The target is a carbohydrate-binding module family 96 domain-containing protein from Linderina pennispora, possibly just one domain of it: MQFFATTVAFLAAAMTTSAAPAFGSSFTISASKDATIGMSQNSYYTAQGTAKTLDASNKPDNVSEILIGFSLPDQAVQNSNYITKCTLDLPFFQTPGHGLTKIMAIRAEGSWDEARVSGANKPAKVGDYSEYTIDSNEDFRLDVTAMCKEAGSQGGELSFYIASPDVPYAATSREGGRPAALDFEVYFPGN

The starting design is a 63-residue minibinder: MKDIIYLTKNELSEYAYLHFLSYAKDEDYEDIAEKIIVFGPDGEDLTEEFREILEKLKEKYKK

Computed backbone of the complex, before any changes:
Amino acid sequence: MQFFATTVAFLAAAMTTSAAPAFGSSFTISASKDATIGMSQNSYYTAQGTAKTLDASNKPDNVSEILIGFSLPDQAVQNSNYITKCTLDLPFFQTPGHGLTKIMAIRAEGSWDEARVSGANKPAKVGDYSEYTIDSNEDFRLDVTAMCKEAGSQGGELSFYIASPDVPYAATSREGGRPAALDFEVYFPGN
Amino acid sequence: MKDIIYLTKNELSEYAYLHFLSYAKDEDYEDIAEKIIVFGPDGEDLTEEFREILEKLKEKYKK
């Protein structure tokens, strides 16, 4: 019966060398809040979070930015180091015909009330603007991977300001039926 | 006619950069910038500081 000891050692070795396979996962979340933030005299004190449209403009008589908020799911928070791609999917321009244009995005602090937010109480900006060249005639998506990884490591509230320095960007809001989305790709390399 | 914009002091550099991106190549850049007045949330006049930042941006990206 000596060969039973060899079989047991063989099973023990197999149990100690098991490795989880690498795998990927994808998921999408929708913005939980959005608002136009006015910084011009006529709009600075006006809460616009319930409007059906959003506006980002750098015209001197109408300076505004779009503010978009997400609550990241536990998957993104707990696995922020494994996020390989994070894409901000913005509603298309309501007024097309501008061709290639510049869109700017910057993180905002995530603690703000959609119903009350205005230029006068807006959340602080975090870090620097990222710059994107996009086609204003088509759907567009912004690579915000670094921002998503950072937010996940910090408790999972992620907000963005969107600015449009070249041309006004007007879009349907989540109240109008077109919420922005975040698309995540997560990759677990295994053991 | 003047265009009044409200910014926090921490936002001046970001907005000045966005403004520069919007208008730096415009023939009327100086006229547009001259018409802008910037106030802080409590009414502090930040216009001169804004213009100083714009001037530094123009020098940085000269040519």

The site is made mostly of target loops: M39 to Y45, N58 to V63, K122 to Y129, and P165 with D166. Strands contribute K102, M104 and E131. The binder lays its first strand along target M39 and Q41 and sets its first helix across the rest of the site, while its second strand reaches target P60. All structures here are computed, as are the effects on binding inferred from them, and nothing has been measured. Each step modifies the best design so far, which we call the parent sequence.

We begin in the binder's first helix, with E to L at position 11 and L to M at position 18. Predicted binding is far weaker, and the binder can no longer be placed reliably. In the parent sequence, E11 forms salt bridges with target K122 and K125, while L18 rests against target M104, Y129 and A163. Methionine keeps position 18 hydrophobic, whereas leucine removes the charge at 11. That makes 11 the likelier culprit, though this pair cannot prove it. We discard both changes.

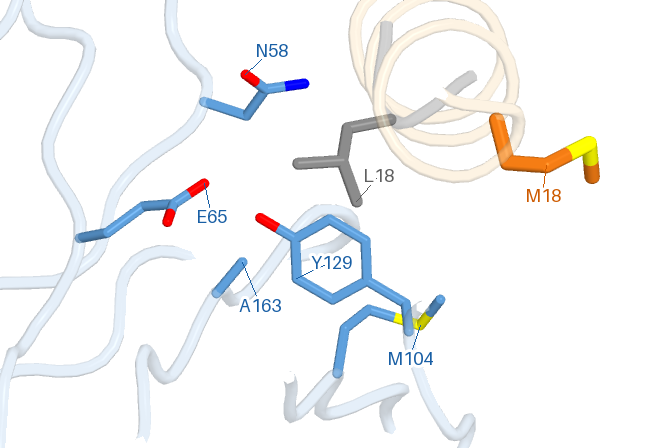
L to M at position 18, overlaid on the parent pose, with the old side chain gray, the new one orange and target N58, E65, M104, Y129 and A163 blue. Each close-up shows one of several predicted models, with close polar atoms joined by dashes; only those that persist from model to model count as bonds in the text.

Next comes F to I at position 39, in the binder's second strand, and predicted binding is essentially unchanged. Neither side chain makes lasting contact with the target. Elsewhere, binder E14 gains a salt bridge to target K125, and binder I32 and K35 meet target P60 as binder Y23 lets go of it. These shifts bring no net benefit, so F39 stays.

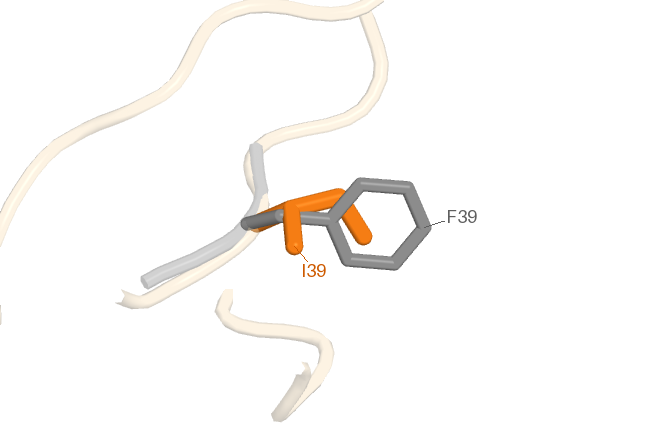
F to I at position 39, with no target residue near enough to draw.

Changing Y to T at position 6 and Y to V at position 17 makes predicted binding much weaker, with no trustworthy model of the complex. Binder Y6, in the first strand, pairs its backbone with target M39 and lays its ring against target Q41 and Y44. Binder Y17, on the helix, only grazes target M104 and E131. Threonine could keep the backbone hydrogen bond but cannot cover the same surface. Either lost ring may be responsible, and both tyrosines are retained.

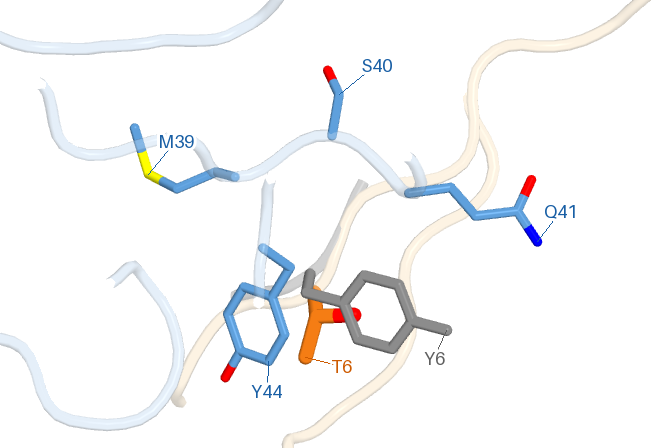
Y to T at position 6, overlaid on the parent pose beside target M39, S40, Q41 and Y44.

With T to D at position 8 and L to A at position 21, predicted binding stays about level. Binder T8, in a loop, has no regular partner, and aspartate only brushes target Y44 and K122. On the helix, alanine still touches target M104 as leucine did, and its backbone now hydrogen bonds to target K102. Binder Y17 also settles against M104, while binder S22 loses its hydrogen bond to target N58. Gains and losses may cancel, and neither change is adopted.

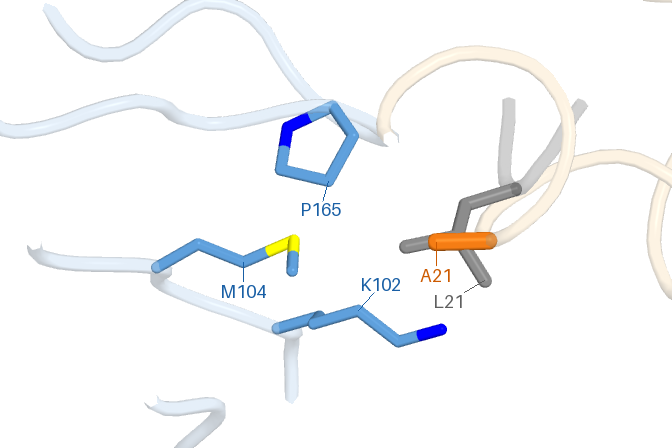
L to A at position 21, near target K102, M104 and P165.

D to W at position 3, in the first strand, makes no appreciable difference to predicted binding. Tryptophan lies against target P60 and D61 just as aspartate does, so the large ring finds no new partner. Meanwhile binder L18 loses touch with target A163, and binder Y23 loses its hydrogen bond to the target N58 backbone. We keep D3.

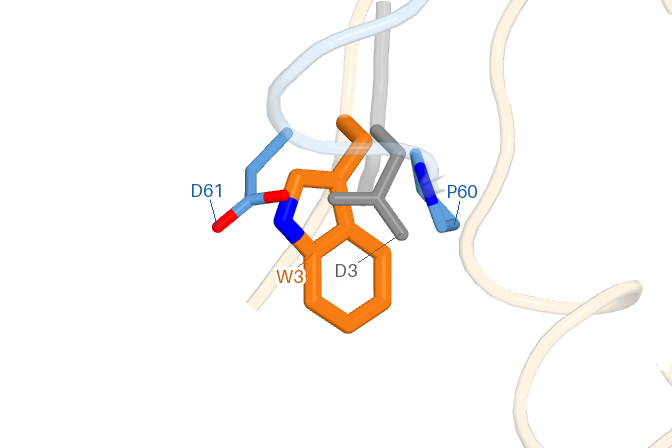
D to W at position 3, beside target P60 and D61.

The next step combines E to Y at position 11 with Y to W at position 23. Predicted binding is much weaker, and the binder's position becomes uncertain. Tyrosine offers target K122 and K125 no negative charge. At 23, tryptophan could in principle still cover target P60, but it lacks the hydroxyl available to tyrosine for bonding to the target N58 backbone. The two effects cannot be separated, and the pair is dropped.

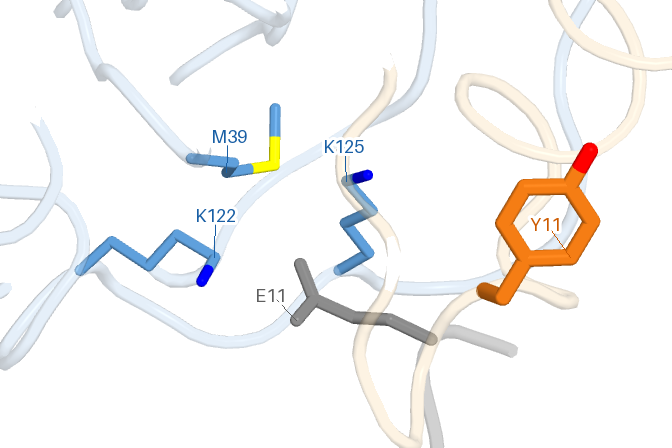
E to Y at position 11, overlaid on the parent pose near target M39, K122 and K125.

E to S at position 11, made alone, leaves predicted binding far weaker and yields no dependable complex. Here the loss belongs to a single position. Serine is polar, but it is short and neutral, and cannot replace the salt bridges to target K122 and K125. We can infer that this pair of lysines needs more than a hydrophilic neighbor, and the glutamate stays.

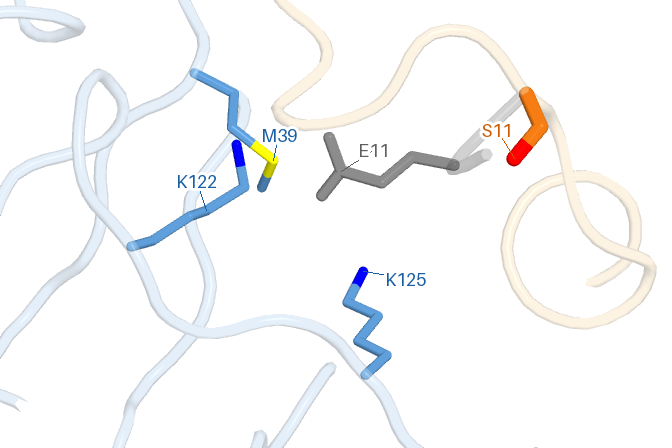
E to S at position 11, overlaid on the parent pose with target M39, K122 and K125.

For E to D at position 11 together with Y to K at position 23, predicted binding is weaker, though the binder still holds its place. Aspartate keeps the salt bridge to target K122 but loses the one to K125, as might be expected of an acid one carbon shorter. Lysine at 23 gives up the tyrosine's contacts with target N58 and P60 and finds no stable substitute. The surviving charge probably explains the milder loss, to which either change could contribute. Neither is kept.

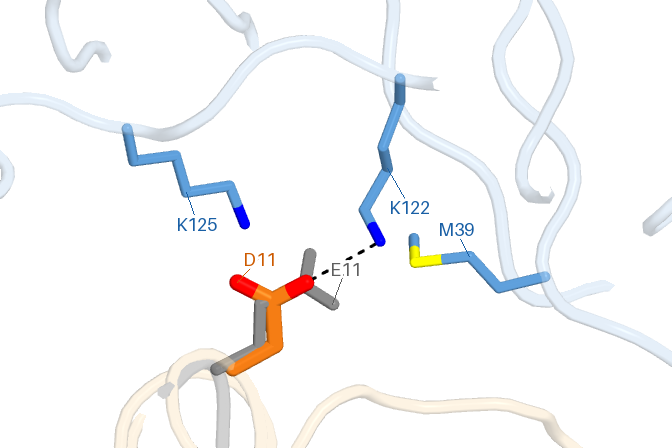
E to D at position 11, facing target M39, K122 and K125.

Y to R at position 6 and E to I at position 11 give far weaker predicted binding, without a credible binding mode. Arginine trades the ring lying against target Q41 and Y44 for a flexible, charged chain, and isoleucine leaves the target lysines without their acid. Losing E11 could account for this by itself, so we learn little about position 6. The parent sequence stands.

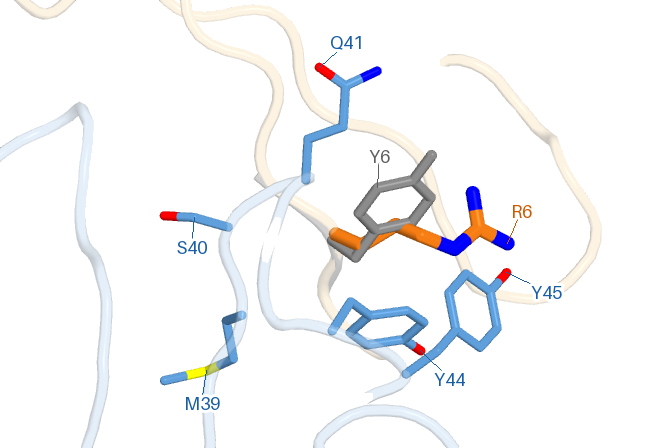
Y to R at position 6, overlaid on the parent pose near target M39, S40, Q41, Y44 and Y45.

Now we pair E to Y at position 14 with L to M at position 18, and predicted binding is stronger. Binder E14 touches only target Y129, whereas the tyrosine extends to M104 and K125 as well. Methionine keeps target M104, A163 and the backbone hydrogen bond to N58, gives up Y129, and gains contact with N58 and P165. Nearby, binder E11 lies closer against target K125, and binder Y15 meets target M39 and hydrogen bonds to E65. The helix seems to cover this largely nonpolar patch more fully, though we cannot divide the credit. Both changes enter the parent sequence. M18 is evidently acceptable in this setting, which again points to position 11 in the first step.

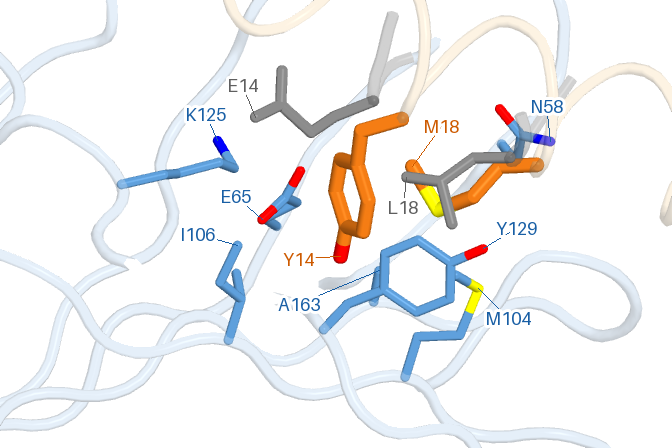
E to Y at position 14 and L to M at position 18, among target N58, E65, M104, I106, K125, Y129 and A163.

I to Q at position 4, along with H to F at position 19, also makes predicted binding stronger. Glutamine preserves the first strand's backbone pairing and close contact with target Q41, and adds a hydrogen bond that isoleucine's side chain cannot make. On the helix, histidine only skims target N58, while phenylalanine rests on target P60, a good partner for an aromatic ring. Binder Y14 trades target M104 and K125 for a hydrogen bond to D128, and binder Y15 exchanges contact with target M39 for N58. Either change could drive the gain, and both are carried forward.

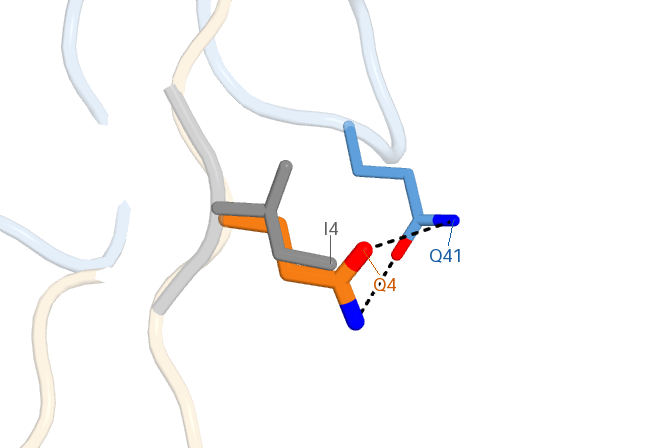
I to Q at position 4, next to target Q41.

With D to F at position 3, predicted binding becomes weaker. Phenylalanine touches the same target P60 and D61, so the local contacts do not explain the loss. The differences lie elsewhere: binder Y17 engages target M104 and E131, but binder F19 leaves P60, and binder Y14 and S22 lose their hydrogen bonds to target D128 and D166. A small shift of the whole binder may be the cause. As with tryptophan, a ring here brings no benefit, and D3 remains.

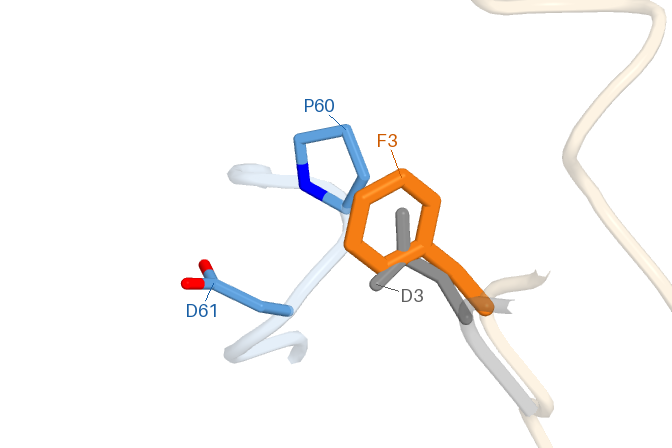
D to F at position 3, against target P60 and D61.

After E to R at position 11 and I to F at position 36, predicted binding is much weaker and no convincing arrangement emerges. Arginine puts a positive charge where glutamate bridges target K122 and K125, which should repel them. Phenylalanine adds bulk where the second strand meets target P60, but its effect is hidden by the charge reversal. Both are set aside.

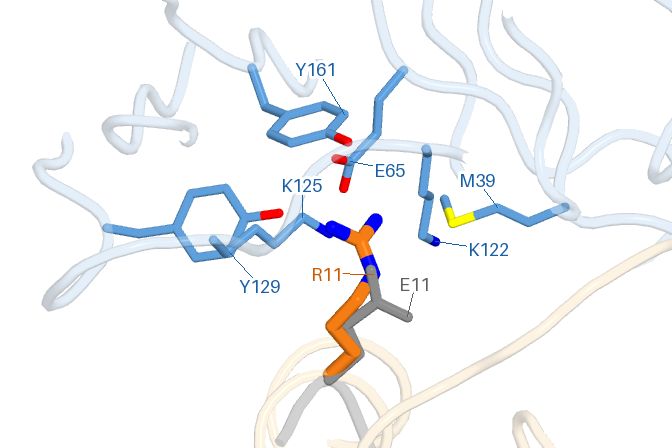
E to R at position 11, overlaid on the parent pose among target M39, E65, K122, K125, Y129 and Y161.

The single change M to Y at position 18 gives stronger predicted binding. By this point methionine touches target M104 and P165. Tyrosine keeps both and also reaches target E131, lying against it and forming a hydrogen bond. It seems well suited to a nonpolar patch with an acid at its edge, since the ring can cover the patch while the hydroxyl meets the carboxylate. Y18 joins the parent sequence.

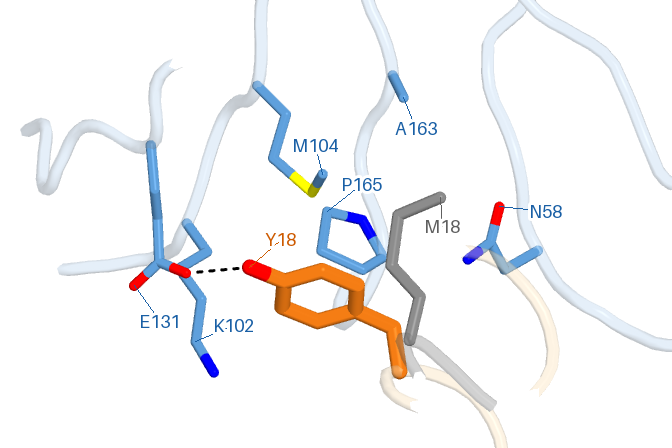
M to Y at position 18, surrounded by target N58, K102, M104, E131, A163 and P165.

Combining E to S at position 11 with Y to T at position 15 makes predicted binding far weaker, and the complex cannot be modelled with confidence. Binder Y15 lies against target N58 and V63 and hydrogen bonds to the N58 backbone, a reach that threonine probably lacks. However, serine at 11 was enough to cause such a loss earlier, so we cannot assign a cost to T15. Neither change is retained.

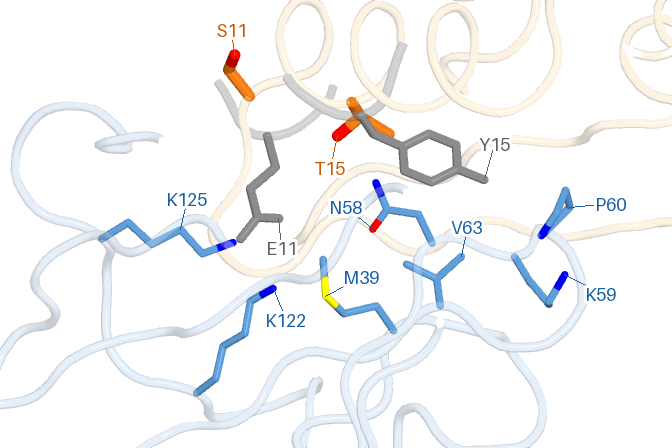
Y to T at position 15 and E to S at position 11, overlaid on the parent pose with target M39, N58, K59, P60, V63, K122 and K125.

On its own, E to V at position 11 results in much weaker predicted binding, again with no reliable placement. Valine is short and nonpolar and cannot pair with target K122 or K125. The contacts gained at other positions apparently do not make up for those salt bridges, so E11 stays.

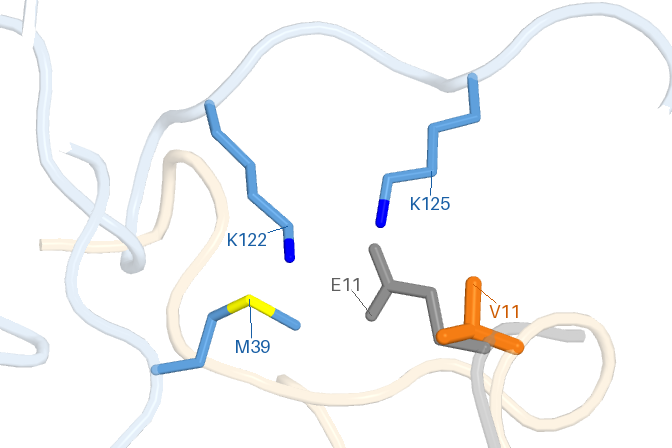
E to V at position 11, overlaid on the parent pose beside target M39, K122 and K125.

When we change Y to V at position 15 and Y to W at position 23, predicted binding is far weaker and the binder finds no well-defined position. Valine removes the ring and hydroxyl that engage target N58 and V63, while tryptophan enlarges the side chain resting on target P60. E11 is intact, so the acid alone is not enough. Fit along this target loop probably matters too, although neither change is tested separately. Both tyrosines stay.

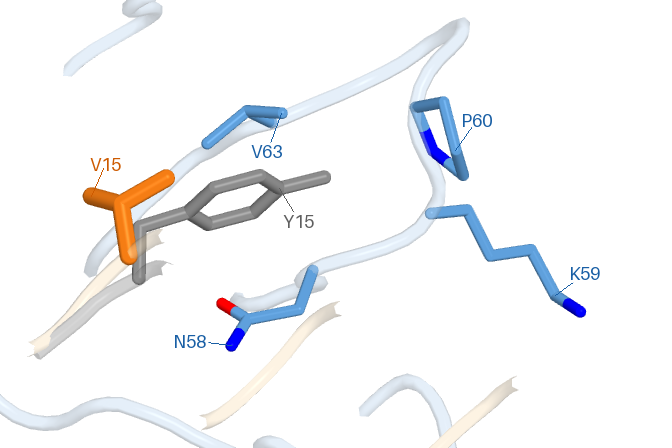
Y to V at position 15, overlaid on the parent pose near target N58, K59, P60 and V63.

The best design overall carries I to Q at position 4, E to Y at position 14, L to Y at position 18 and H to F at position 19. Its predicted binding is far stronger than that of the starting design, and its interface is modelled with confidence.

Its sequence is: MKDQIYLTKNELSYYAYYFFLSYAKDEDYEDIAEKIIVFGPDGEDLTEEFREILEKLKEKYKK

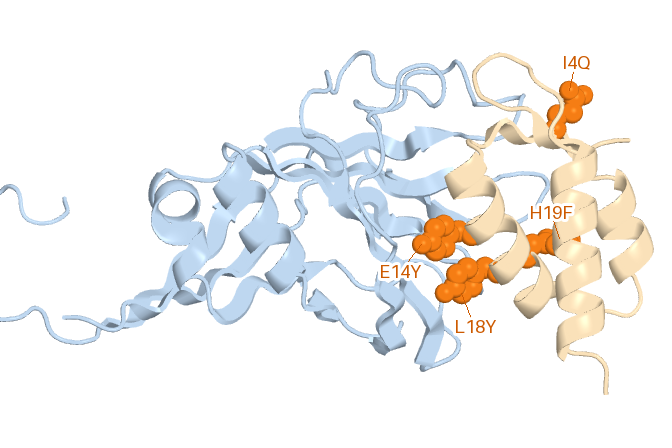
The final complex, with the target pale blue, the binder pale orange and the side chains that differ from the start as orange spheres.

For this target, the predictions most clearly favor glutamate at binder position 11, long enough to pair with both target K122 and K125. Every variant with a neutral or positive residue there loses its defined pose, and aspartate reaches only K122. Along the same helix they favor aromatic side chains: tyrosine at 18, spanning target M104, P165 and E131, tyrosine at 14 for target Y129 and D128, and phenylalanine at 19 for target P60. Of these, only the gain from Y18 is shown in isolation. In the first strand, they favor backbone pairing with target M39 and Q41, with glutamine at 4 adding a hydrogen bond.

On the evidence of paired changes, the predictions also favor keeping the binder's tyrosines at 6, 15 and 23, which cover target Q41 and Y44, N58 and V63, and P60 respectively. The changes tried at 8, 21 and 39 make little difference, and a large ring at 3 is neutral at best. Above all, avoid losing the acid at 11, and be wary of shrinking the rings that face the target's loops.